A tryptophan sits in a loop of our target, a MABP domain-containing protein, at a site it shares with charged helices and a glycine-rich loop. Facing it is a 64-residue minibinder. All structures and binding effects here are model predictions, and experiments might show something different.

The target sequence: MQFDTPGGPVDIAITDLTVAGWTGRDRAAVDHHIAELAELGVAPPSQVPLYYRCGPELLTQSARIDVLGADSSGEAEPLLVMAEGKLWLGLGSDQTDRALEAHSVAHSKQVCPKPVARALWAFDEVADHLDQIELGSKILENGEWVSYQKGTLAAIRPLADLAQGGGLADGGAMLCGTLGAIGGVRPATRFRMRLADPVLNREITAEYEMRVLPVVA

The starting binder: MKVRFSYRWGGENKSKEYTFEELKNELKKFLLSSRDFGGSPEQQEIIKKMMKLYREMRKKEEKK

Predicted complex (target, then binder):
Amino acid sequence: MQFDTPGGPVDIAITDLTVAGWTGRDRAAVDHHIAELAELGVAPPSQVPLYYRCGPELLTQSARIDVLGADSSGEAEPLLVMAEGKLWLGLGSDQTDRALEAHSVAHSKQVCPKPVARALWAFDEVADHLDQIELGSKILENGEWVSYQKGTLAAIRPLADLAQGGGLADGGAMLCGTLGAIGGVRPATRFRMRLADPVLNREITAEYEMRVLPVVA
Amino acid sequence: MKVRFSYRWGGENKSKEYTFEELKNELKKFLLSSRDFGGSPEQQEIIKKMMKLYREMRKKEEKK
């Protein structure tokens, strides 16, 4: 897969994909959520955070993805890529089937393509101000682009800790968790995402559309 | 038995009648989709109100 960096294009063979879950920085809020889910009969995760393994073929730079049925939605997330001993920061979407997520979080991670932006930043350029980096998304809703996610990476566990805890190694990529959806998760036909560095005055953006395939049975 | 629950979602007011199992499943969807940090303030308020209603309905189911 070819990415664009400030130092020029790089080709990275991504052989392993991890989607980290339960990655909120406020551990008390995460634990409270786990307790509420347990009250509903949903087993707690075996650890916090939890590192879901997915097929790397789910990663795509295409501006259009196919989704099965009308109940899936994107999640803008920081993307980590490790290649030749160098850690990179990018942007991706954990497109998730919400009906399947209610039955199996792990399987829901495997069933949708994971769109990623073409741009990467060297992680060491941002490590000292990571919490100031802005993460957000918009969806096309009734002909208008509306804000869907908005915040900073301060809401997510330190990305270096996720890389270590998830065993991120050369050829690995990780989607590192997301922010809450303004107005809640809901389907849309187009999804726009942004990772912005206000210290170095730069941003990564990507946009994709979703074609809904019919569920036949 | 069904109960009515009303909330705001995506800028729209929504109201629906739920059986106990329907409310439980809807609440699972809200909680799972926001599991990383409890969701937006709007989602947290919806979840809080749904959890209160779920607990009330559960008590009635347990007395049967």
């Amino acid at each position: 897969m070819q990415f664009d960096t400030p130092g020029g294009p790089v080709d990275i063979a991504i052989t392993d994909l991890t989607v980290a879950g339960w990655t909120g920085r406020d551990r008390a809020a995460v634990d409270h959520h786990i307790a509420e889910l347990a009250e509903l009969g949903v087993a707690p995760p075996s650890q916090v955070p939890l590192y879901y393994r997915c097929g790397p073929e789910l990663l795509t730079q295409s501006a259009r993805i196919d989704v099965l049925g009308a109940d899936s939605s994107g999640e803008a997330e920081p993307l980590l890529v490790m290649a030749e001993g160098k850690l990179w920061l990018g942007l991706g979407s954990d497109q998730t089937d919400r009906a399947l997520e209610a039955h199996s979080v792990a399987h829901s991670k495997q069933v949708c393509p994971k769109p990623v932006a073409r741009a990467l930043w060297a992680f060491d350029e941002v490590a000292d101000h990571l919490d100031q980096i802005e993460l957000g998304s918009k969806i096309l809703e009734n002909g208008e682009w509306v804000s869907y996610q908005k915040g900073t990476l301060a809401a997510i566990r330190p990305l270096a800790d996720l890389a270590q805890g998830g065993g991120l190694a050369d050829g690995g990529a990780m989607l590192c968790g997301t922010l809450g959806a303004i107005g809640g998760v809901r389907p849309a036909t187009r999804f726009r995402m942004r990772l912005a560095d206000p210290v170095l005055n730069r941003e990564i953006t990507a946009e994709y559309e979703m074609r809904v395939l019919p569920v036949v049975a | 038995m069904k109960v009515r629950f009303s909330y705001r979602w995506g800028g729209e007011n929504k109201s629906k009648e739920y059986t106990f199992e329907e409310l439980k499943n809807e609440l699972k969807k809200f909680l799972l989709s926001s599991r990383d940090f409890g969701g937006s303030p709007e989602q947290q308020e919806i979840i809080k109100k749904m959890m209160k209603l779920y607990r009330e309905m559960r008590k009635k189911e347990e007395k049967k």

Each design makes substitutions in the binder and is compared with the baseline, the best binder so far.

What is the expected effect of L31Q/R35W on binding?

Prediction: Essentially none. In the binder's first helix, Q31 gives up leucine's contact with target L40, but its amide hydrogen-bonds to target H33 and E36. W35 leaves target W22 and the salt bridge with E101 to rest against H33. Gains and losses may cancel, and the baseline stays.

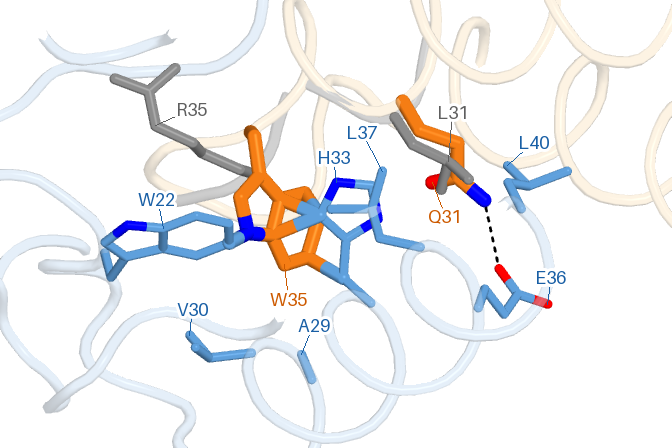
L31Q/R35W near target W22, H33, E36 and L40, with old side chains gray, new ones orange and target residues blue. These views use one predicted model apiece and draw its polar contacts as dashes; only those that persist from model to model count as bonds in the text.

Would R35E/R55Y strengthen the binder's grip?

Prediction: No, it weakens the grip. E35 still touches target W22, but puts a negative charge beside target E101, arginine's former partner. In the second helix, Y55 loses the salt bridge to target E39. Both changes plausibly suit these acidic patches poorly.

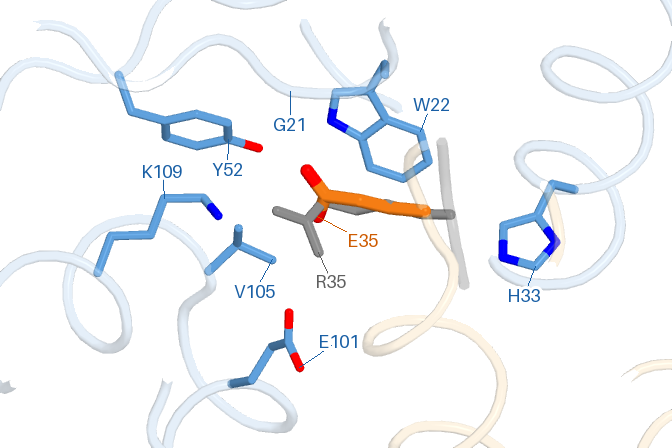
R35E near target W22, E101 and K109.

After W9H/R35I, does the binder hold the target more or less avidly?

Prediction: Apparently neither. On the first strand, H9 loses tryptophan's contact with target V185 but hydrogen-bonds to the backbone of G183 and G184. I35 keeps target W22 without bridging to E101, which again suggests that this salt bridge is dispensable.

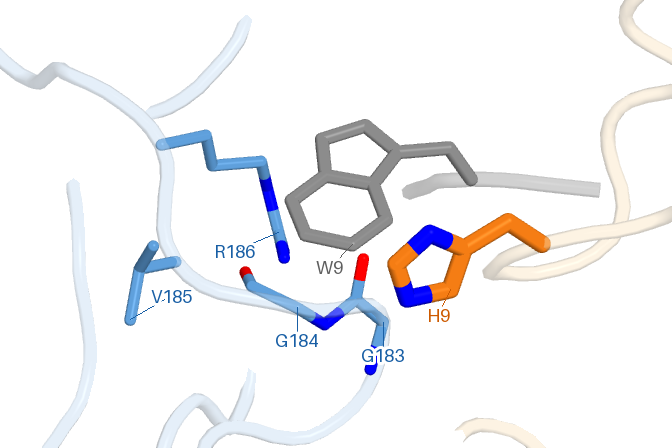
W9H beside target G183, G184, V185 and R186.

What should we expect from K24E/F37M?

Prediction: Binding stays about the same. Both positions lie in the first helix. E24 only grazes target L40, where lysine lay against it, while the flexible M37 keeps phenylalanine's contacts with target T178 and L179 and adds A155. The starting binder remains the baseline.

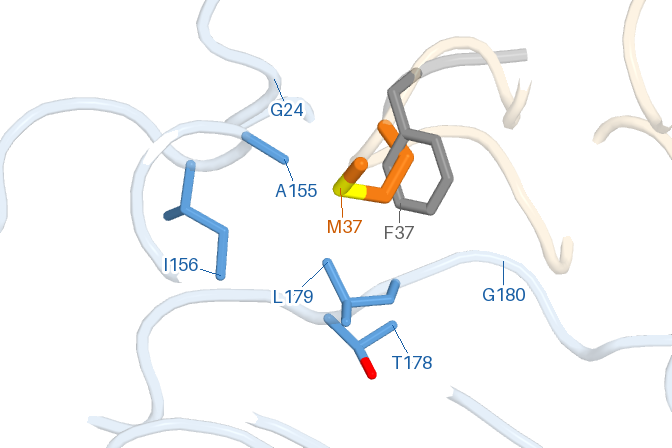
F37M near target A155, T178 and L179.

Would L27W/Y54V tighten the hold on the target?

Prediction: No, it loosens it greatly. Binder L27 and Y54 approach target L40 from different helices. The bulky W27 hardly meets that leucine, and the short V54 keeps the contact but has no hydroxyl to bond with the backbone of target E39. The fit around L40 may be sensitive to shape.

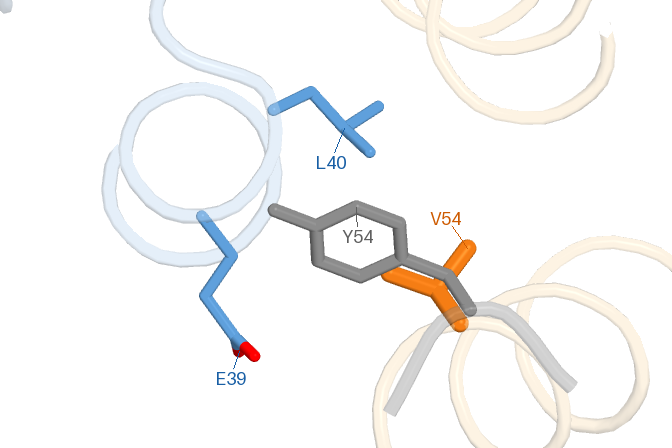
Y54V beside target E39 and L40.

Is binding more or less avid after R35W/S40L?

Prediction: It looks unchanged. W35 lies against target G21 and W22, giving up the bridge to E101. In a binder loop, leucine at position 40 reaches target G180 and I182, where serine only brushed the target. The added nonpolar contact brings no evident net gain.

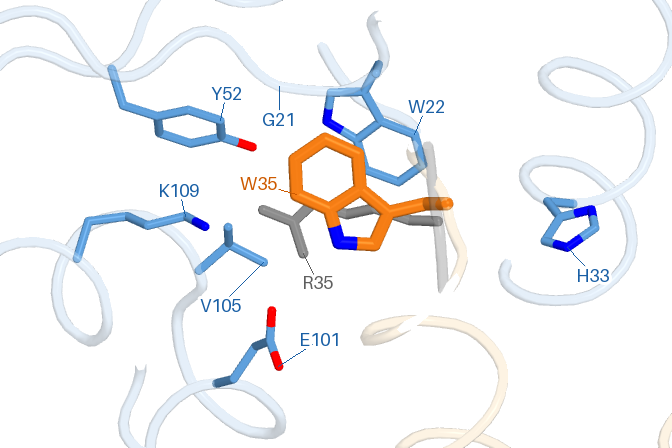
R35W near target G21, W22 and E101.

How is G10Y/R55N expected to affect binding?

Prediction: It diminishes binding. The loop residue Y10 gains contact with target I182 and G183, but the short, neutral N55 loses the salt bridge to target E39, and binder R58 loses its own as well. Neglecting that glutamate may outweigh the new contact, though tyrosine could also strain a loop suited to glycine.

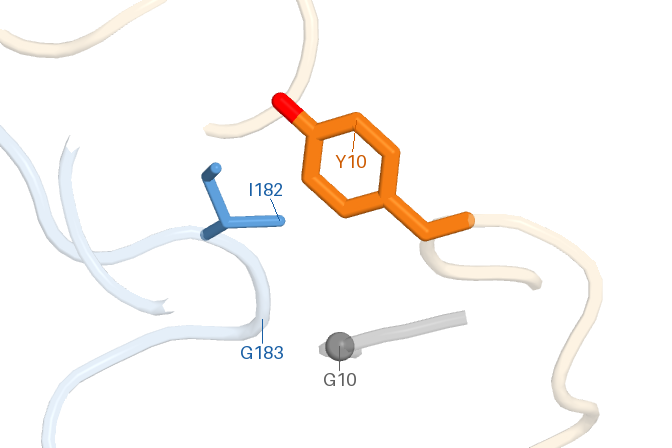
G10Y beside target I182 and G183, with the old binder laid onto the new pose.

Would E12K/F37S give a firmer grip?

Prediction: Yes, it strengthens binding. On the second strand, E12 had no steady partner, whereas K12 forms a salt bridge with target E141. S37 gives up target T178, keeps L179 and hydrogen-bonds to the backbone of G180. Either the matched charge or the small polar side chain could be responsible, and both carry forward into the new baseline.

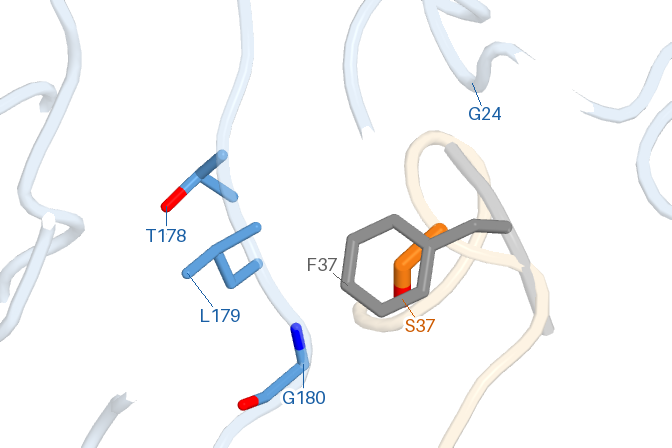
F37S near target T178, L179 and G180.

After L31F/L32M, does the binder bind more or less avidly?

Prediction: Far less avidly, it seems. F31 keeps target H33, E36 and L37 and adds L40, while its neighbour M32 keeps target L37 and E101 but loses A102. These modest shifts do not explain so large a drop, though the ring may crowd the helices.

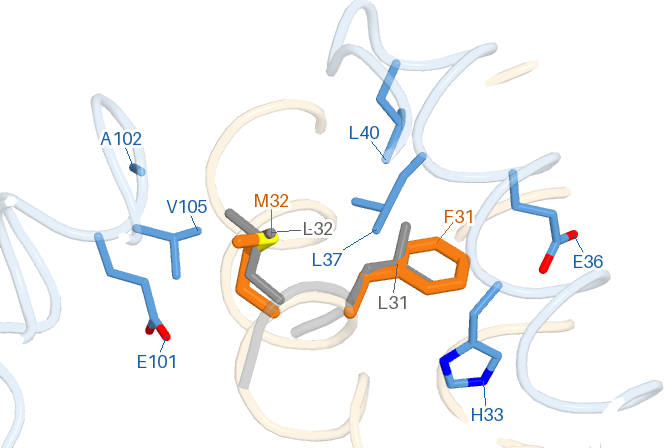
L31F/L32M among target H33, L37, L40, E101 and A102.

What would K14T/D36Y do to binding?

Prediction: It would reduce it. On the second strand, T14 loses a faint contact with target G183. In the first helix, Y36 keeps the main-chain bond to target G24 and leans on E75 and T178, but forfeits aspartate's hydrogen bonds to the backbone of target W22 and T178. A ring may be a poor exchange for a compact polar group here.

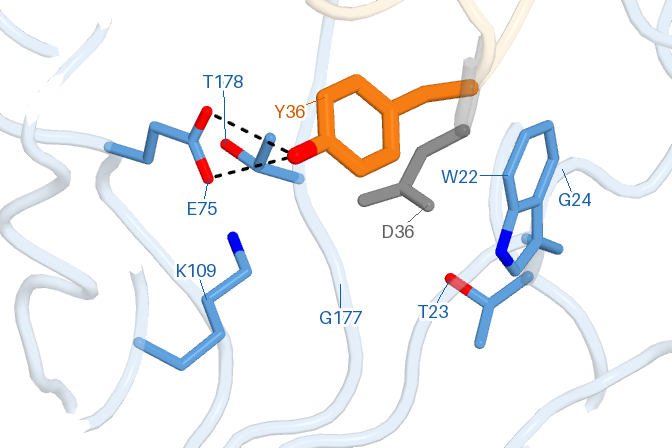
D36Y near target W22, G24, E75 and T178.

Would L31K/R55K strengthen the grip?

Prediction: No, it weakens it sharply. K31 gains a hydrogen bond to target H33 and a salt bridge to E36, but binder S34 loses its bond to H33. K55, though still positive, scarcely reaches target E39. Partly burying a charge at position 31 may be costly, and lysine may lack the reach of arginine at 55.

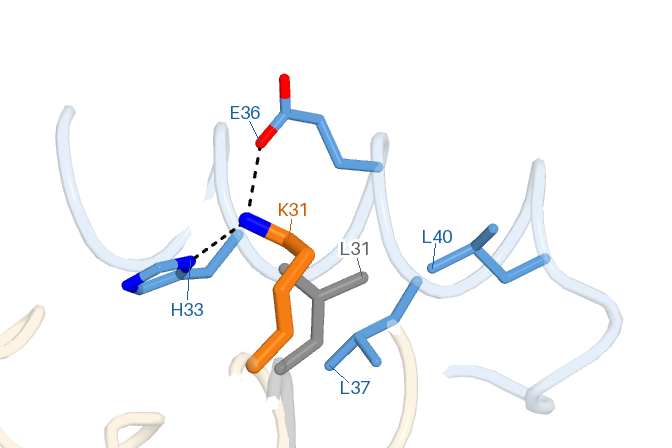
L31K against target H33, E36, L37 and L40.

Does K12N/L31F leave the binder more or less avid?

Prediction: Less avid, it appears. The neutral N12 drops the salt bridge to target E141, and F31 again adds contact with target L40. Both designs containing F31 fare worse, which casts suspicion on the ring without isolating it.

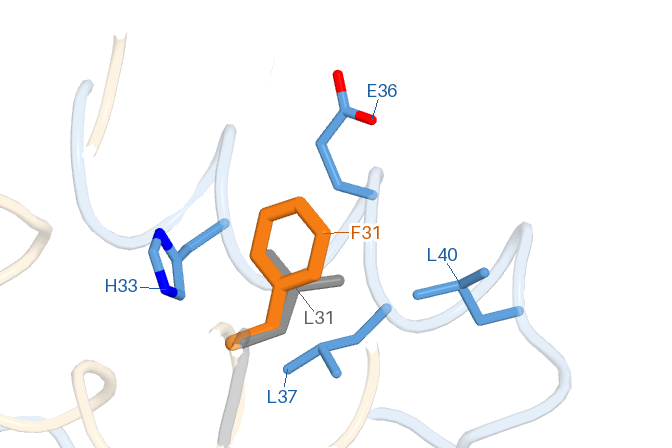
L31F against target H33, E36, L37 and L40.

What is the expected effect of R35H/D36N?

Prediction: It enhances binding. H35 settles against target G21 and W22, shedding both the bridge to E101 and an unfavourable closeness to K109. N36 removes a negative charge near target E77 and hydrogen-bonds to the backbone of A20, W22 and T23, as well as the T23 side chain. An amide both donates and accepts hydrogen bonds, which may suit this loop. The pair joins the baseline.

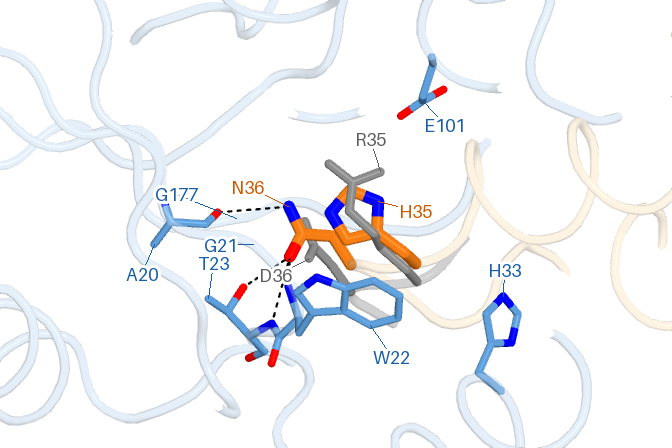
R35H/D36N near target A20, G21, W22 and T23.

Would G10N/E42P help the binder hold on?

Prediction: No, the hold weakens. In this baseline, binder G10 and the second helix's E42 both hydrogen-bond to the backbone of target G183. N10 merely skims that loop, and P42 has no steady contact. Binder W9 picks up a bond to G183, apparently too little to compensate.

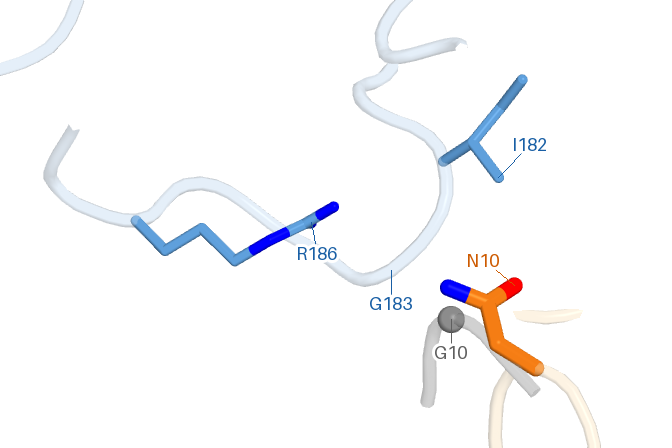
G10N near target I182, G183 and R186, with the old binder laid onto the new pose.

After W9L/Q43E, is the target bound more or less avidly?

Prediction: Neither, by the look of it. L9 touches target G183 and G184 but loses tryptophan's hydrogen bond to the V185 backbone. In the second helix, E43 loses glutamine's bond to the same residue. The contacts do not explain why these losses are tolerated, and the baseline stays.

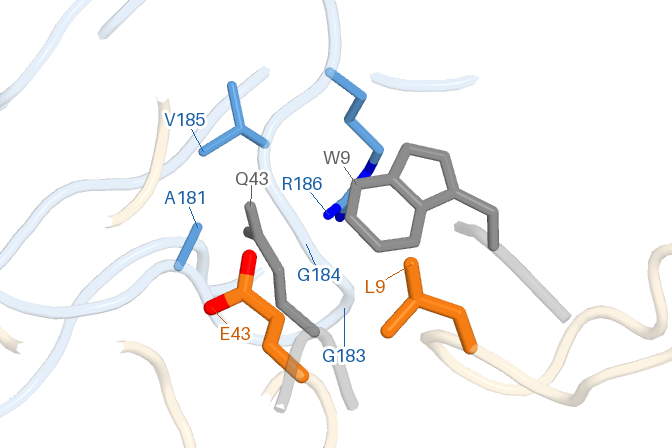
W9L/Q43E beside target A181, G183, G184 and V185.

What change in binding should K29R/Q43E bring?

Prediction: Stronger binding. In the first helix, R29 keeps lysine's salt bridge to target D71 and its contact with R98. This time, with binder W9 present, E43 retains the bond to the target's V185 backbone, adds one to A181 and nestles against A181 and G184. Its fit may depend on its neighbours, but neither substitution can take sole credit. Both enter the baseline.

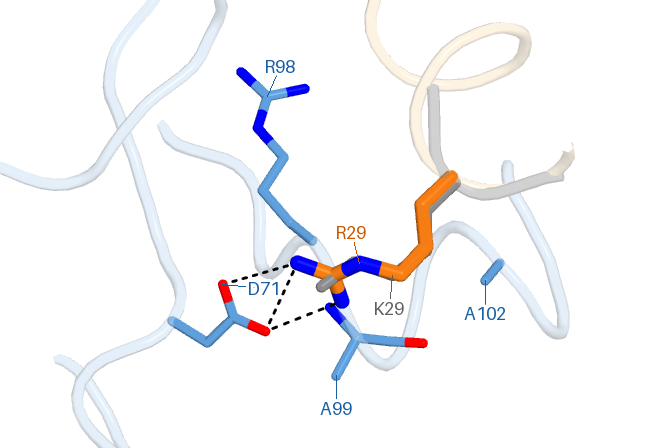
K29R near target D71 and R98.

Would G38S/Y54A make the grip stronger?

Prediction: No, it makes it weaker. The loop residue S38, like glycine before it, has only a glancing contact, while A54 loses target L40 altogether. Binder S37 and E43 also lose their bonds to target G180 and A181, respectively. Lost packing, a disturbed loop or both could be the cause.

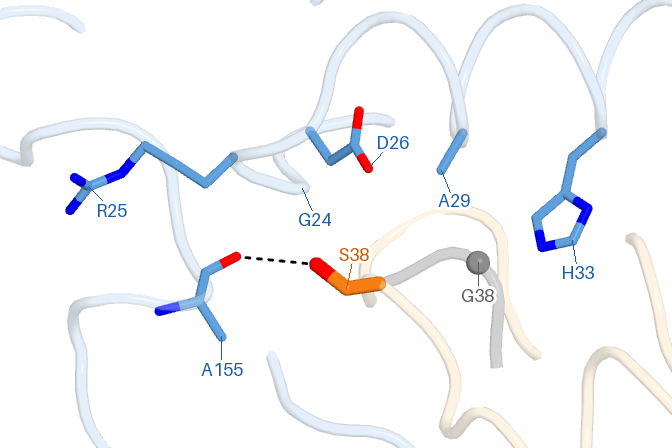
G38S near target A29, H33 and A155.

The best design overall carries E12K/K29R/R35H/D36N/F37S/Q43E. It is predicted to bind far better than the starting binder, and its interface is modelled with confidence.

Its sequence: MKVRFSYRWGGKNKSKEYTFEELKNELKRFLLSSHNSGGSPEEQEIIKKMMKLYREMRKKEEKK

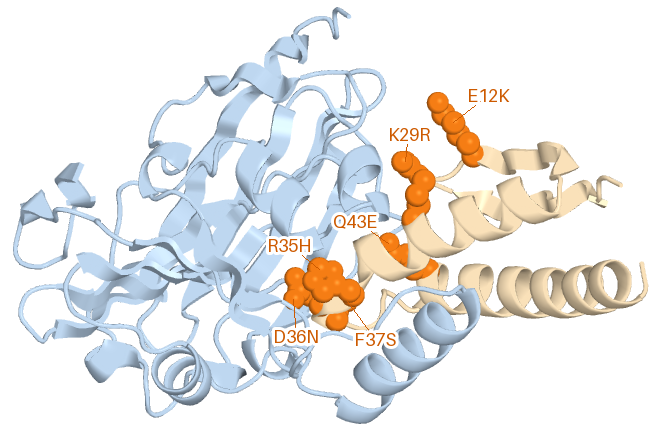
The whole final complex, with the target pale blue, the binder pale orange and side chains that differ from the start as orange spheres.

So what does this target want from a binder? Around target L37 and L40, the predictions favor a nonpolar face built from binder L27, L31, L32, M51 and Y54. At its edges they favor arginine, with binder R55 and R58 facing target E39 and R29 facing target D71. Binder K12 arrives in a favorable pair, although its bridge to target E141 is not among the final contacts.

Along the target's loops, the predictions favor side chains that hydrogen-bond to backbone: binder N36 beside target W22 and T23, S37 at target G180, and E43 at target A181 and V185. Binder G10 adds a main-chain bond to target G183, while positions 9 and 35 tolerate several side chains.

Because substitutions come in pairs, the warnings are inferences. The predictions argue against phenylalanine or lysine at binder position 31, glutamate at 35, tyrosine at 36, shrinking Y54, and replacing G10 or R55.